User: The target is an alkaline-shock protein from unclassified Candidatus Omnitrophota.

Target sequence: MSQDSIERNRDTDLGTVRINNDCITQIASMAAMEVKGVNSMGRGGDFQFLESLVRKTKPRGVKIQMKDNELKLTLFIIVEYGMEITKVADEVQVNAKRVVEKMTGLILSEVNVVVEAVHAHNQRRGG

Starting binder: SFELEIEGFDPNDPSLSLLMQEFKREVLEQVELLKAEAEKRPNLTVTVRLSPGYIEPPDDAIFPVVIVFRRRF

A model of the two together, with the target as the first chain:
Amino acid sequence: MSQDSIERNRDTDLGTVRINNDCITQIASMAAMEVKGVNSMGRGGDFQFLESLVRKTKPRGVKIQMKDNELKLTLFIIVEYGMEITKVADEVQVNAKRVVEKMTGLILSEVNVVVEAVHAHNQRRGG
Amino acid sequence: SFELEIEGFDPNDPSLSLLMQEFKREVLEQVELLKAEAEKRPNLTVTVRLSPGYIEPPDDAIFPVVIVFRRRF
Repeated sequence: MSQDSIERNRDTDLGTVRINNDCITQIASMAAMEVKGVNSMGRGGDFQFLESLVRKTKPRGVKIQMKDNELKLTLFIIVEYGMEITKVADEVQVNAKRVVEKMTGLILSEVNVVVEAVHAHNQRRGG
Repeated sequence: SFELEIEGFDPNDPSLSLLMQEFKREVLEQVELLKAEAEKRPNLTVTVRLSPGYIEPPDDAIFPVVIVFRRRF
């Protein structure tokens, strides 16, 4: 009730009024991929056994959780070799918060980044 | 907080190529920076899990890691 008064239907083109997890996922992955040093989205927890096993969909690399009116976003990424992992992760956290909140009107209370792998192109090292 | 788990991540393994040895050293150096950062920031939780890497054709190398950056706003 109270949240609806803040998010009038101007945030969508056709009166969509609720969050859409697929939309948030697509926006968040785009925001992560914009950051220099992000090679690709991860698989969303390779060690996690694919929580349901019943959904053999493509990996999304984004996990969305709602708890106590707080929205938590977790992004699983693969970072390019040679990048400062800390800097890449920090930029992903900041950019994802900014872009997701701007495009959806939601408030993210927590943004987590999981670096699942580092990808190195085979660069010869002459020296 | 800072948590570290290592399984088969040895940059001094002589069976590794020089490129792979150098990569693993760089990751361990970044882990030290992550530890220091996590100690300075109470809102930052870093969990690092290092695993053996593998090489994906053509000549790319993929190094599975798990580095978790938790940030509350």

Advisor: All binding effects here are estimated from modeled structures, and neither the structures nor the effects have been tested experimentally.

User: What happens with I62V and R72M together in the binder?

Advisor: I62 rests against the target's H119, and R72 forms a salt bridge with the target's E110. The variant comes out about level in the prediction, so the start remains the working design. V62 only grazes the target, while M72 touches E110 without a charge to pair with it. That salt bridge appears dispensable.

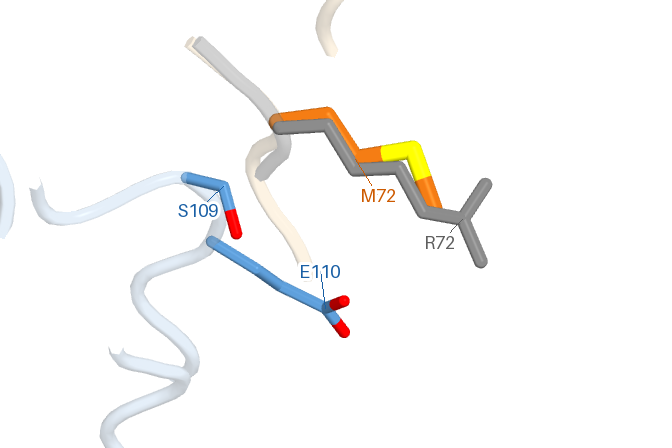
R72M beside target S109 and E110, with the old side chain gray, the new one orange and target residues blue. In every panel, a dashed line is a polar contact in that particular model; some don't hold up in repeat predictions, and the text doesn't count them.

User: What about R71N?

Advisor: This strand arginine pairs with target D90, leans on Q93 and makes backbone hydrogen bonds to V111 and N112. Predicted stability hardly changes, and R71 stays. Asparagine gives up the salt bridge but keeps the rest, and added contacts from binder D60, F69 and F73 may compensate.

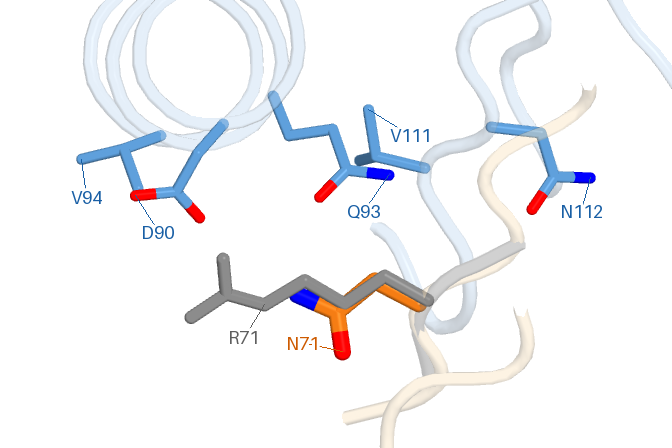
R71N with target D90, Q93, V111 and N112.

User: How do A61V and I67W fare together?

Advisor: A61 and I67 pair through their backbones with target A120 and V115, respectively, and I67 also touches target I85. The combination is predicted to destabilize the complex and is dropped. The modeled placement is too uncertain to read contacts from. Tryptophan may be too bulky here, but the two effects cannot be separated.

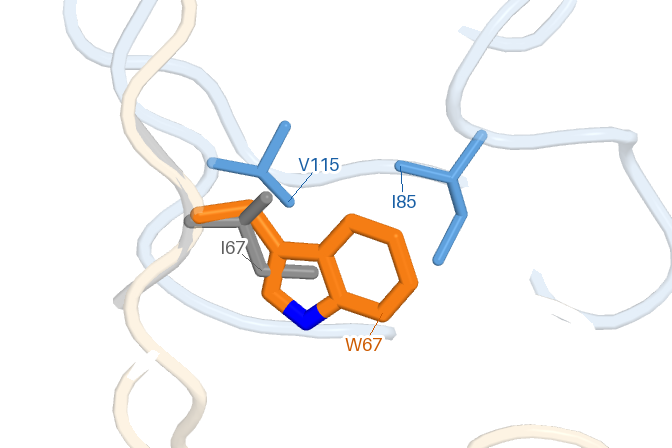
I67W with target I85 and V115.

User: And R70S?

Advisor: R70, on a binder strand, makes a salt bridge to target E110 and lies against N112. The prediction is essentially a tie, leaving the working design unchanged. Serine hydrogen-bonds to N112, which may offset the lost charge pair, and binder F69 gains contact with target V115.

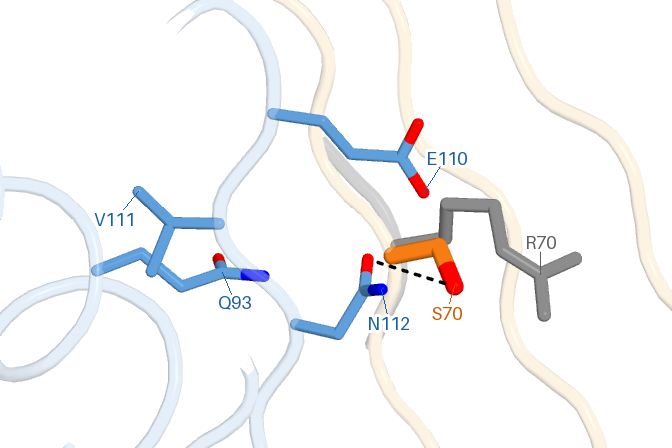
R70S near target Q93, E110, V111 and N112.

User: What does R71Q do?

Advisor: It replaces the side chain that reaches target D90 and Q93. The variant comes out neither ahead nor behind in the prediction and is not kept. Glutamine loses both contacts but preserves the backbone bonds to target V111 and N112, suggesting that the side chain matters little here.

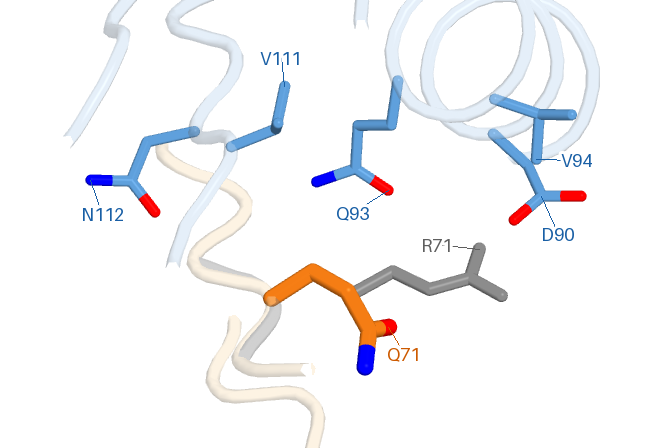
R71Q among target D90, Q93, V111 and N112.

User: How about R70N?

Advisor: Arginine here contacts target E110 and N112. No appreciable change in stability is predicted, so R70 remains. Asparagine touches and hydrogen-bonds to N112 alone, another sign that pairing with E110 is optional.

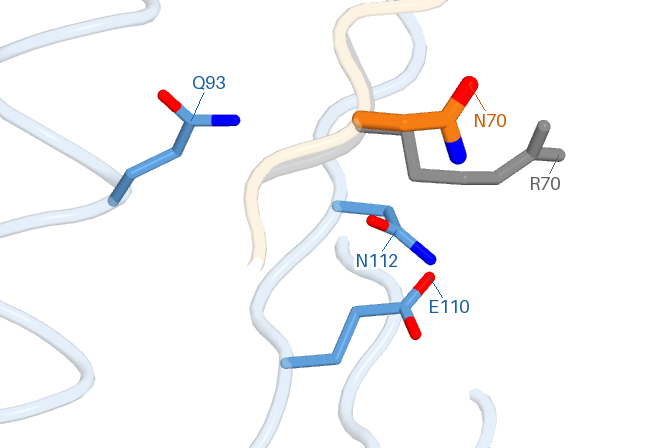
R70N beside target Q93, E110 and N112.

User: What if A61V is combined with V66I?

Advisor: A61 shares a backbone bond with target A120, and V66 only brushes target V114 and V115. This pair is level in the prediction and is set aside. V61 keeps the bond, while I66 stays peripheral. Valine thus seems tolerated, which points toward I67W as the earlier problem without proving it.

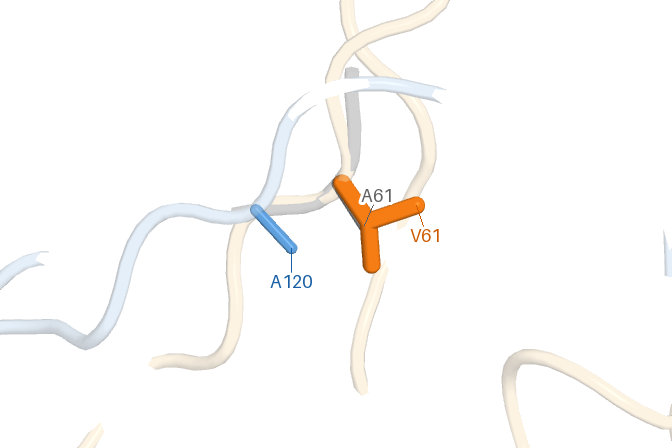
A61V next to target A120.

User: What is the effect of L34I?

Advisor: L34, on the binder's helix, sits against target T86. The replacement is predicted to stabilize the complex and enters the working design. Isoleucine makes only glancing contact with T86, so the contacts do not explain the gain.

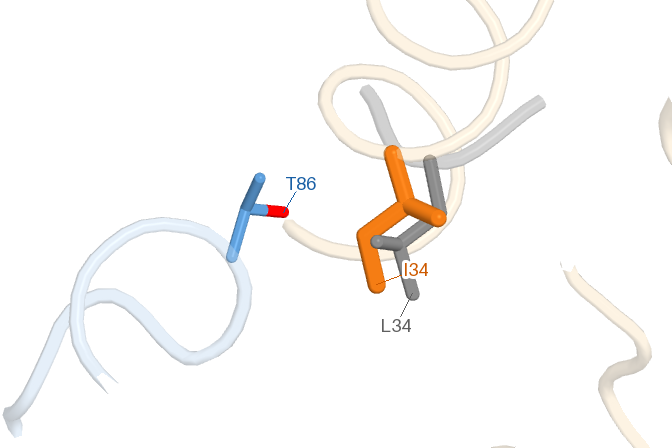
L34I next to target T86.

User: How does R71M compare with that design?

Advisor: R71 engages target D90 and Q93 with its side chain, and V111 and N112 with its backbone. The two designs are about even in the prediction, so arginine is retained. Of those contacts, methionine keeps only the V111 backbone bond. Every residue tried here preserves that bond, which may explain the tolerance.

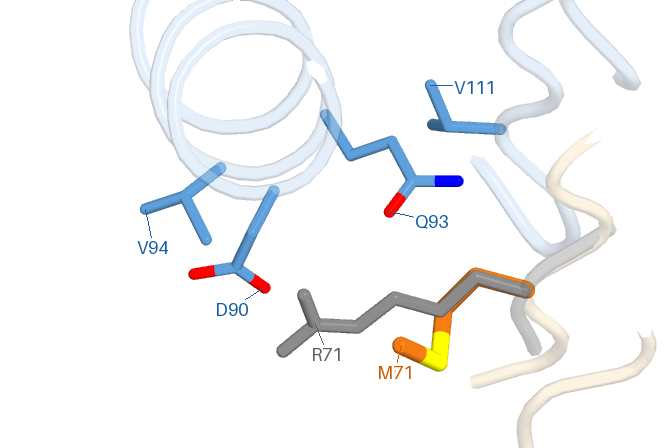
R71M with target D90, Q93, V94 and V111.

User: What about D60N with F73L?

Advisor: D60 hydrogen-bonds to target H119. The terminal F73 nestles against target Q93, K97 and V111, with a backbone bond to S109. The variant comes out behind in the prediction and is discarded. N60 still touches H119 but loses the hydrogen bond. L73 keeps K97 and the backbone bond, trading Q93 and V111 for target L108 and S109. Either the missing hydrogen bond or the missing ring could be responsible.

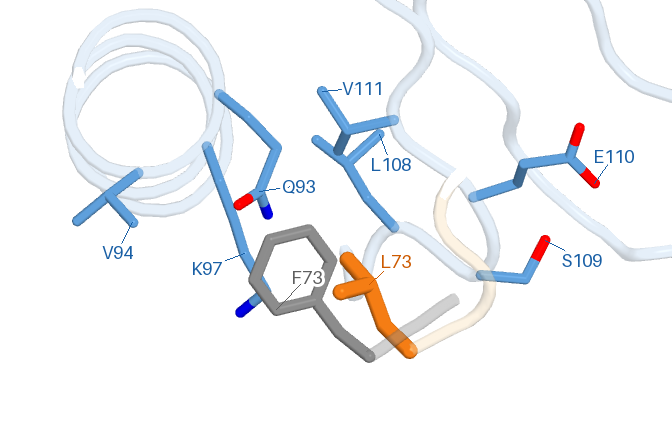
F73L among target Q93, K97, L108, S109 and V111.

User: And E26Y?

Advisor: E26, on the helix, touches and hydrogen-bonds to target Y81. Tyrosine comes out ahead in the prediction and is carried forward with I34. It lies across target Y81, G82, I85 and V118 and hydrogen-bonds to the backbone of G82 and M83, although binder Q30 loses its own bond to M83. The likely advantage is a ring that covers nonpolar surface while its hydroxyl satisfies polar backbone groups.

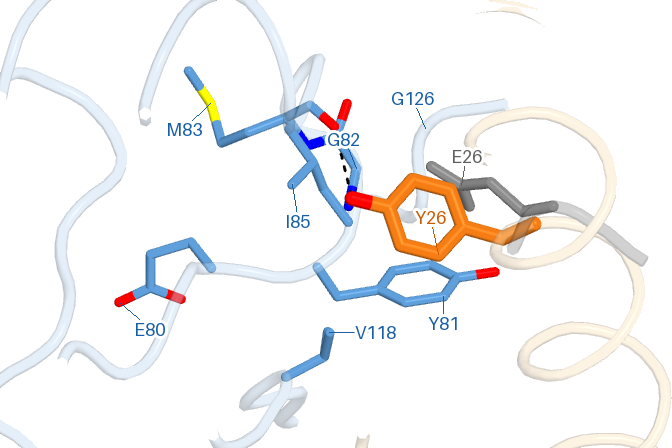
E26Y with target Y81, G82, M83, I85 and V118.

User: What happens with R70L?

Advisor: In the current working design, R70 contacts only target N112. Leucine leaves predicted stability about where it is and is not adopted. It rests against N112 too, so this position seems to accept polar and nonpolar side chains alike.

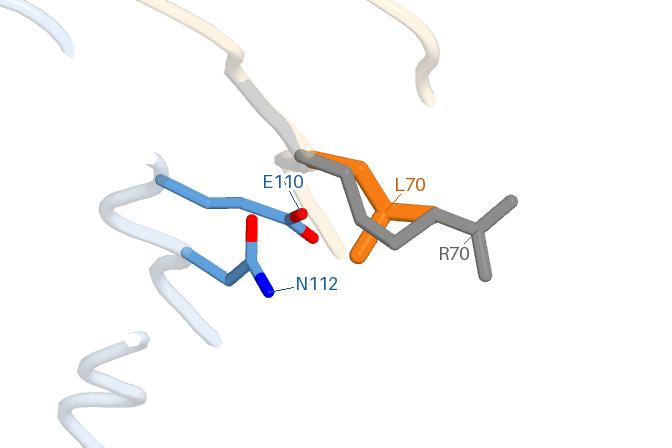
R70L near target E110 and N112.

User: How do Y26I and D60T do together?

Advisor: Y26 spans the target patch around Y81, I85 and V118 and bonds to its backbone, while D60 now only skims target H119, A120 and H121. The pair is predicted to destabilize the complex greatly, and neither replacement is kept. I26 reaches only Y81 and has no hydroxyl for hydrogen bonding, while T60 touches H119. Losing tyrosine's contacts is the likelier cause, though D60T may contribute.

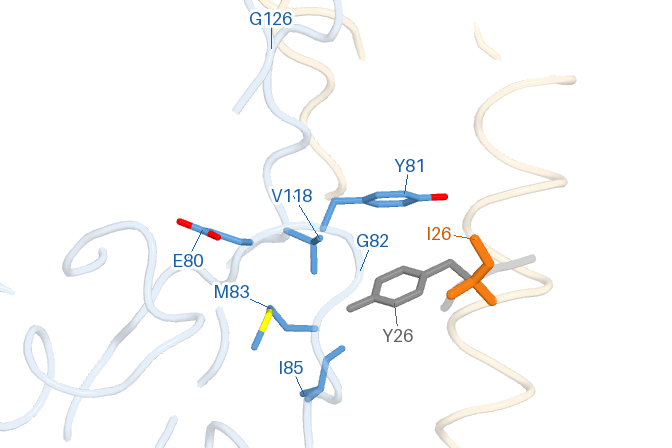
Y26I with target Y81, G82, M83, I85 and V118.

User: What about F23M plus P57T?

Advisor: F23, on the helix, contacts target Y81 and V118, whereas P57, on a strand, has no consistent target partner. The prediction puts this variant ahead, and both replacements join the working design. M23 keeps those contacts and adds target H119 and A120, while the T57 backbone hydrogen-bonds to target N122. Flexible methionine may fit the surface better, and removing proline may free the backbone to bond, but neither can be credited alone.

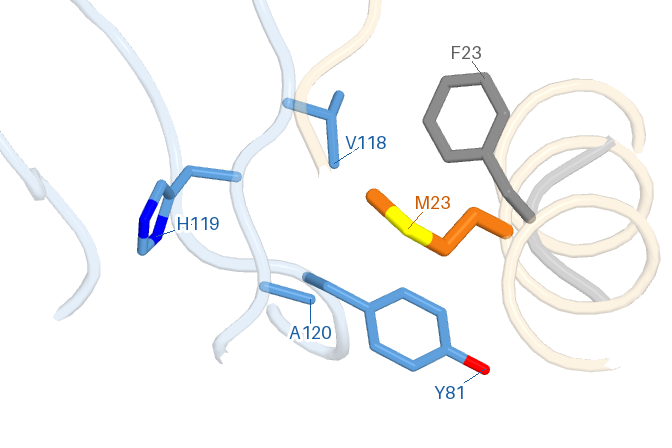
F23M against target Y81, V118, H119 and A120.

User: What does F63L do?

Advisor: F63 pairs with target V118 through its backbone. Leucine is predicted to stabilize the complex, so it is carried forward. The backbone bond persists, and binder I62 loses its contact with target H119, which leaves the benefit without an evident explanation at the interface.

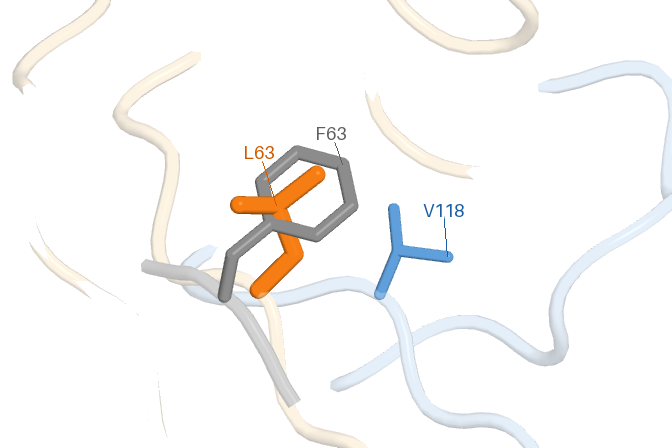
F63L beside target V118.

User: And L19Y?

Advisor: L19, on the helix, touches target N122. The prediction shows no real difference, and leucine stays. Tyrosine also reaches target Y81 and A120, with further hydrogen bonds appearing elsewhere, so more contacts need not mean stronger predicted binding.

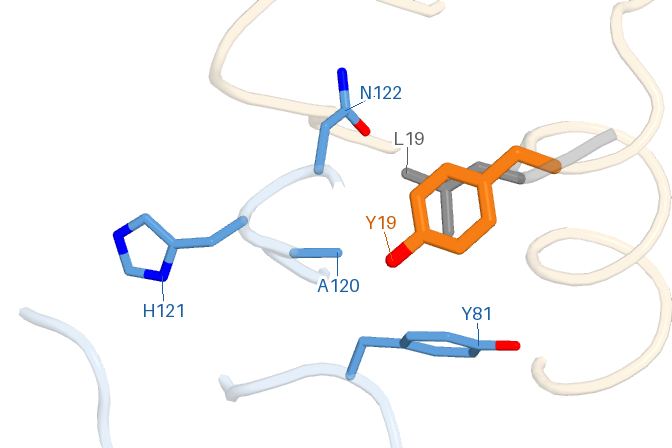
L19Y with target Y81, A120, H121 and N122.

User: How about D59P with F73Y?

Advisor: D59, in a loop, has a backbone bond to target N122. F73 touches target Q93, K97 and V111 and bonds to the S109 backbone. The variant roughly ties in the prediction, so the working design stands. Both backbone bonds survive, P59 adds contact with target H121, and Y73 still covers K97 and V111, though not Q93. Keeping an aromatic ring may preserve enough of the terminal packing.

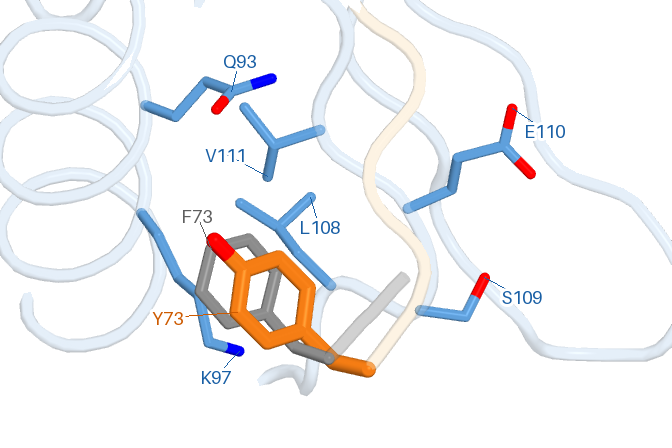
F73Y among target Q93, K97, S109 and V111.

User: Which design is best overall?

Advisor: The one carrying F23M, E26Y, L34I, P57T and F63L, which comes out far ahead of the start in the prediction and has a confidently modeled interface.

Final binder: SFELEIEGFDPNDPSLSLLMQEMKRYVLEQVELIKAEAEKRPNLTVTVRLSPGYIETPDDAILPVVIVFRRRF

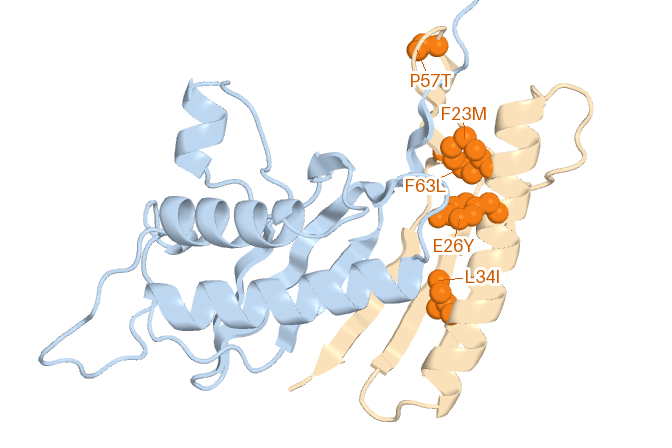
The final complex, with the target pale blue, the binder pale orange and side chains that differ from the start as orange spheres.

User: What does this target want from a binder?

Advisor: The predictions favor an extended backbone that pairs along the target from S109 to N122, through binder positions 59, 61, 63, 65, 67, 69, 71 and 73. Along it, nonpolar V65 covers target V115 and A117, and F69 covers target I85, T86 and A89.

On the binder's helix, the clearest preference is tyrosine at 26, which combines packing against target Y81, I85 and V118 with a hydrogen bond to the M83 backbone. Methionine at 23 and the strand's threonine at 57 are favored as a pair. Isoleucine at 34 and leucine at 63 are also preferred, for unclear reasons.

Binder positions 70 to 72 accept every uncharged side chain tried, so their salt bridges seem to add little to predicted binding. The predictions argue against isoleucine at 26, bulky tryptophan at 67, and losing the aromatic ring at 73 along with the aspartate at 60, though each of these cautions rests on a variant with two replacements.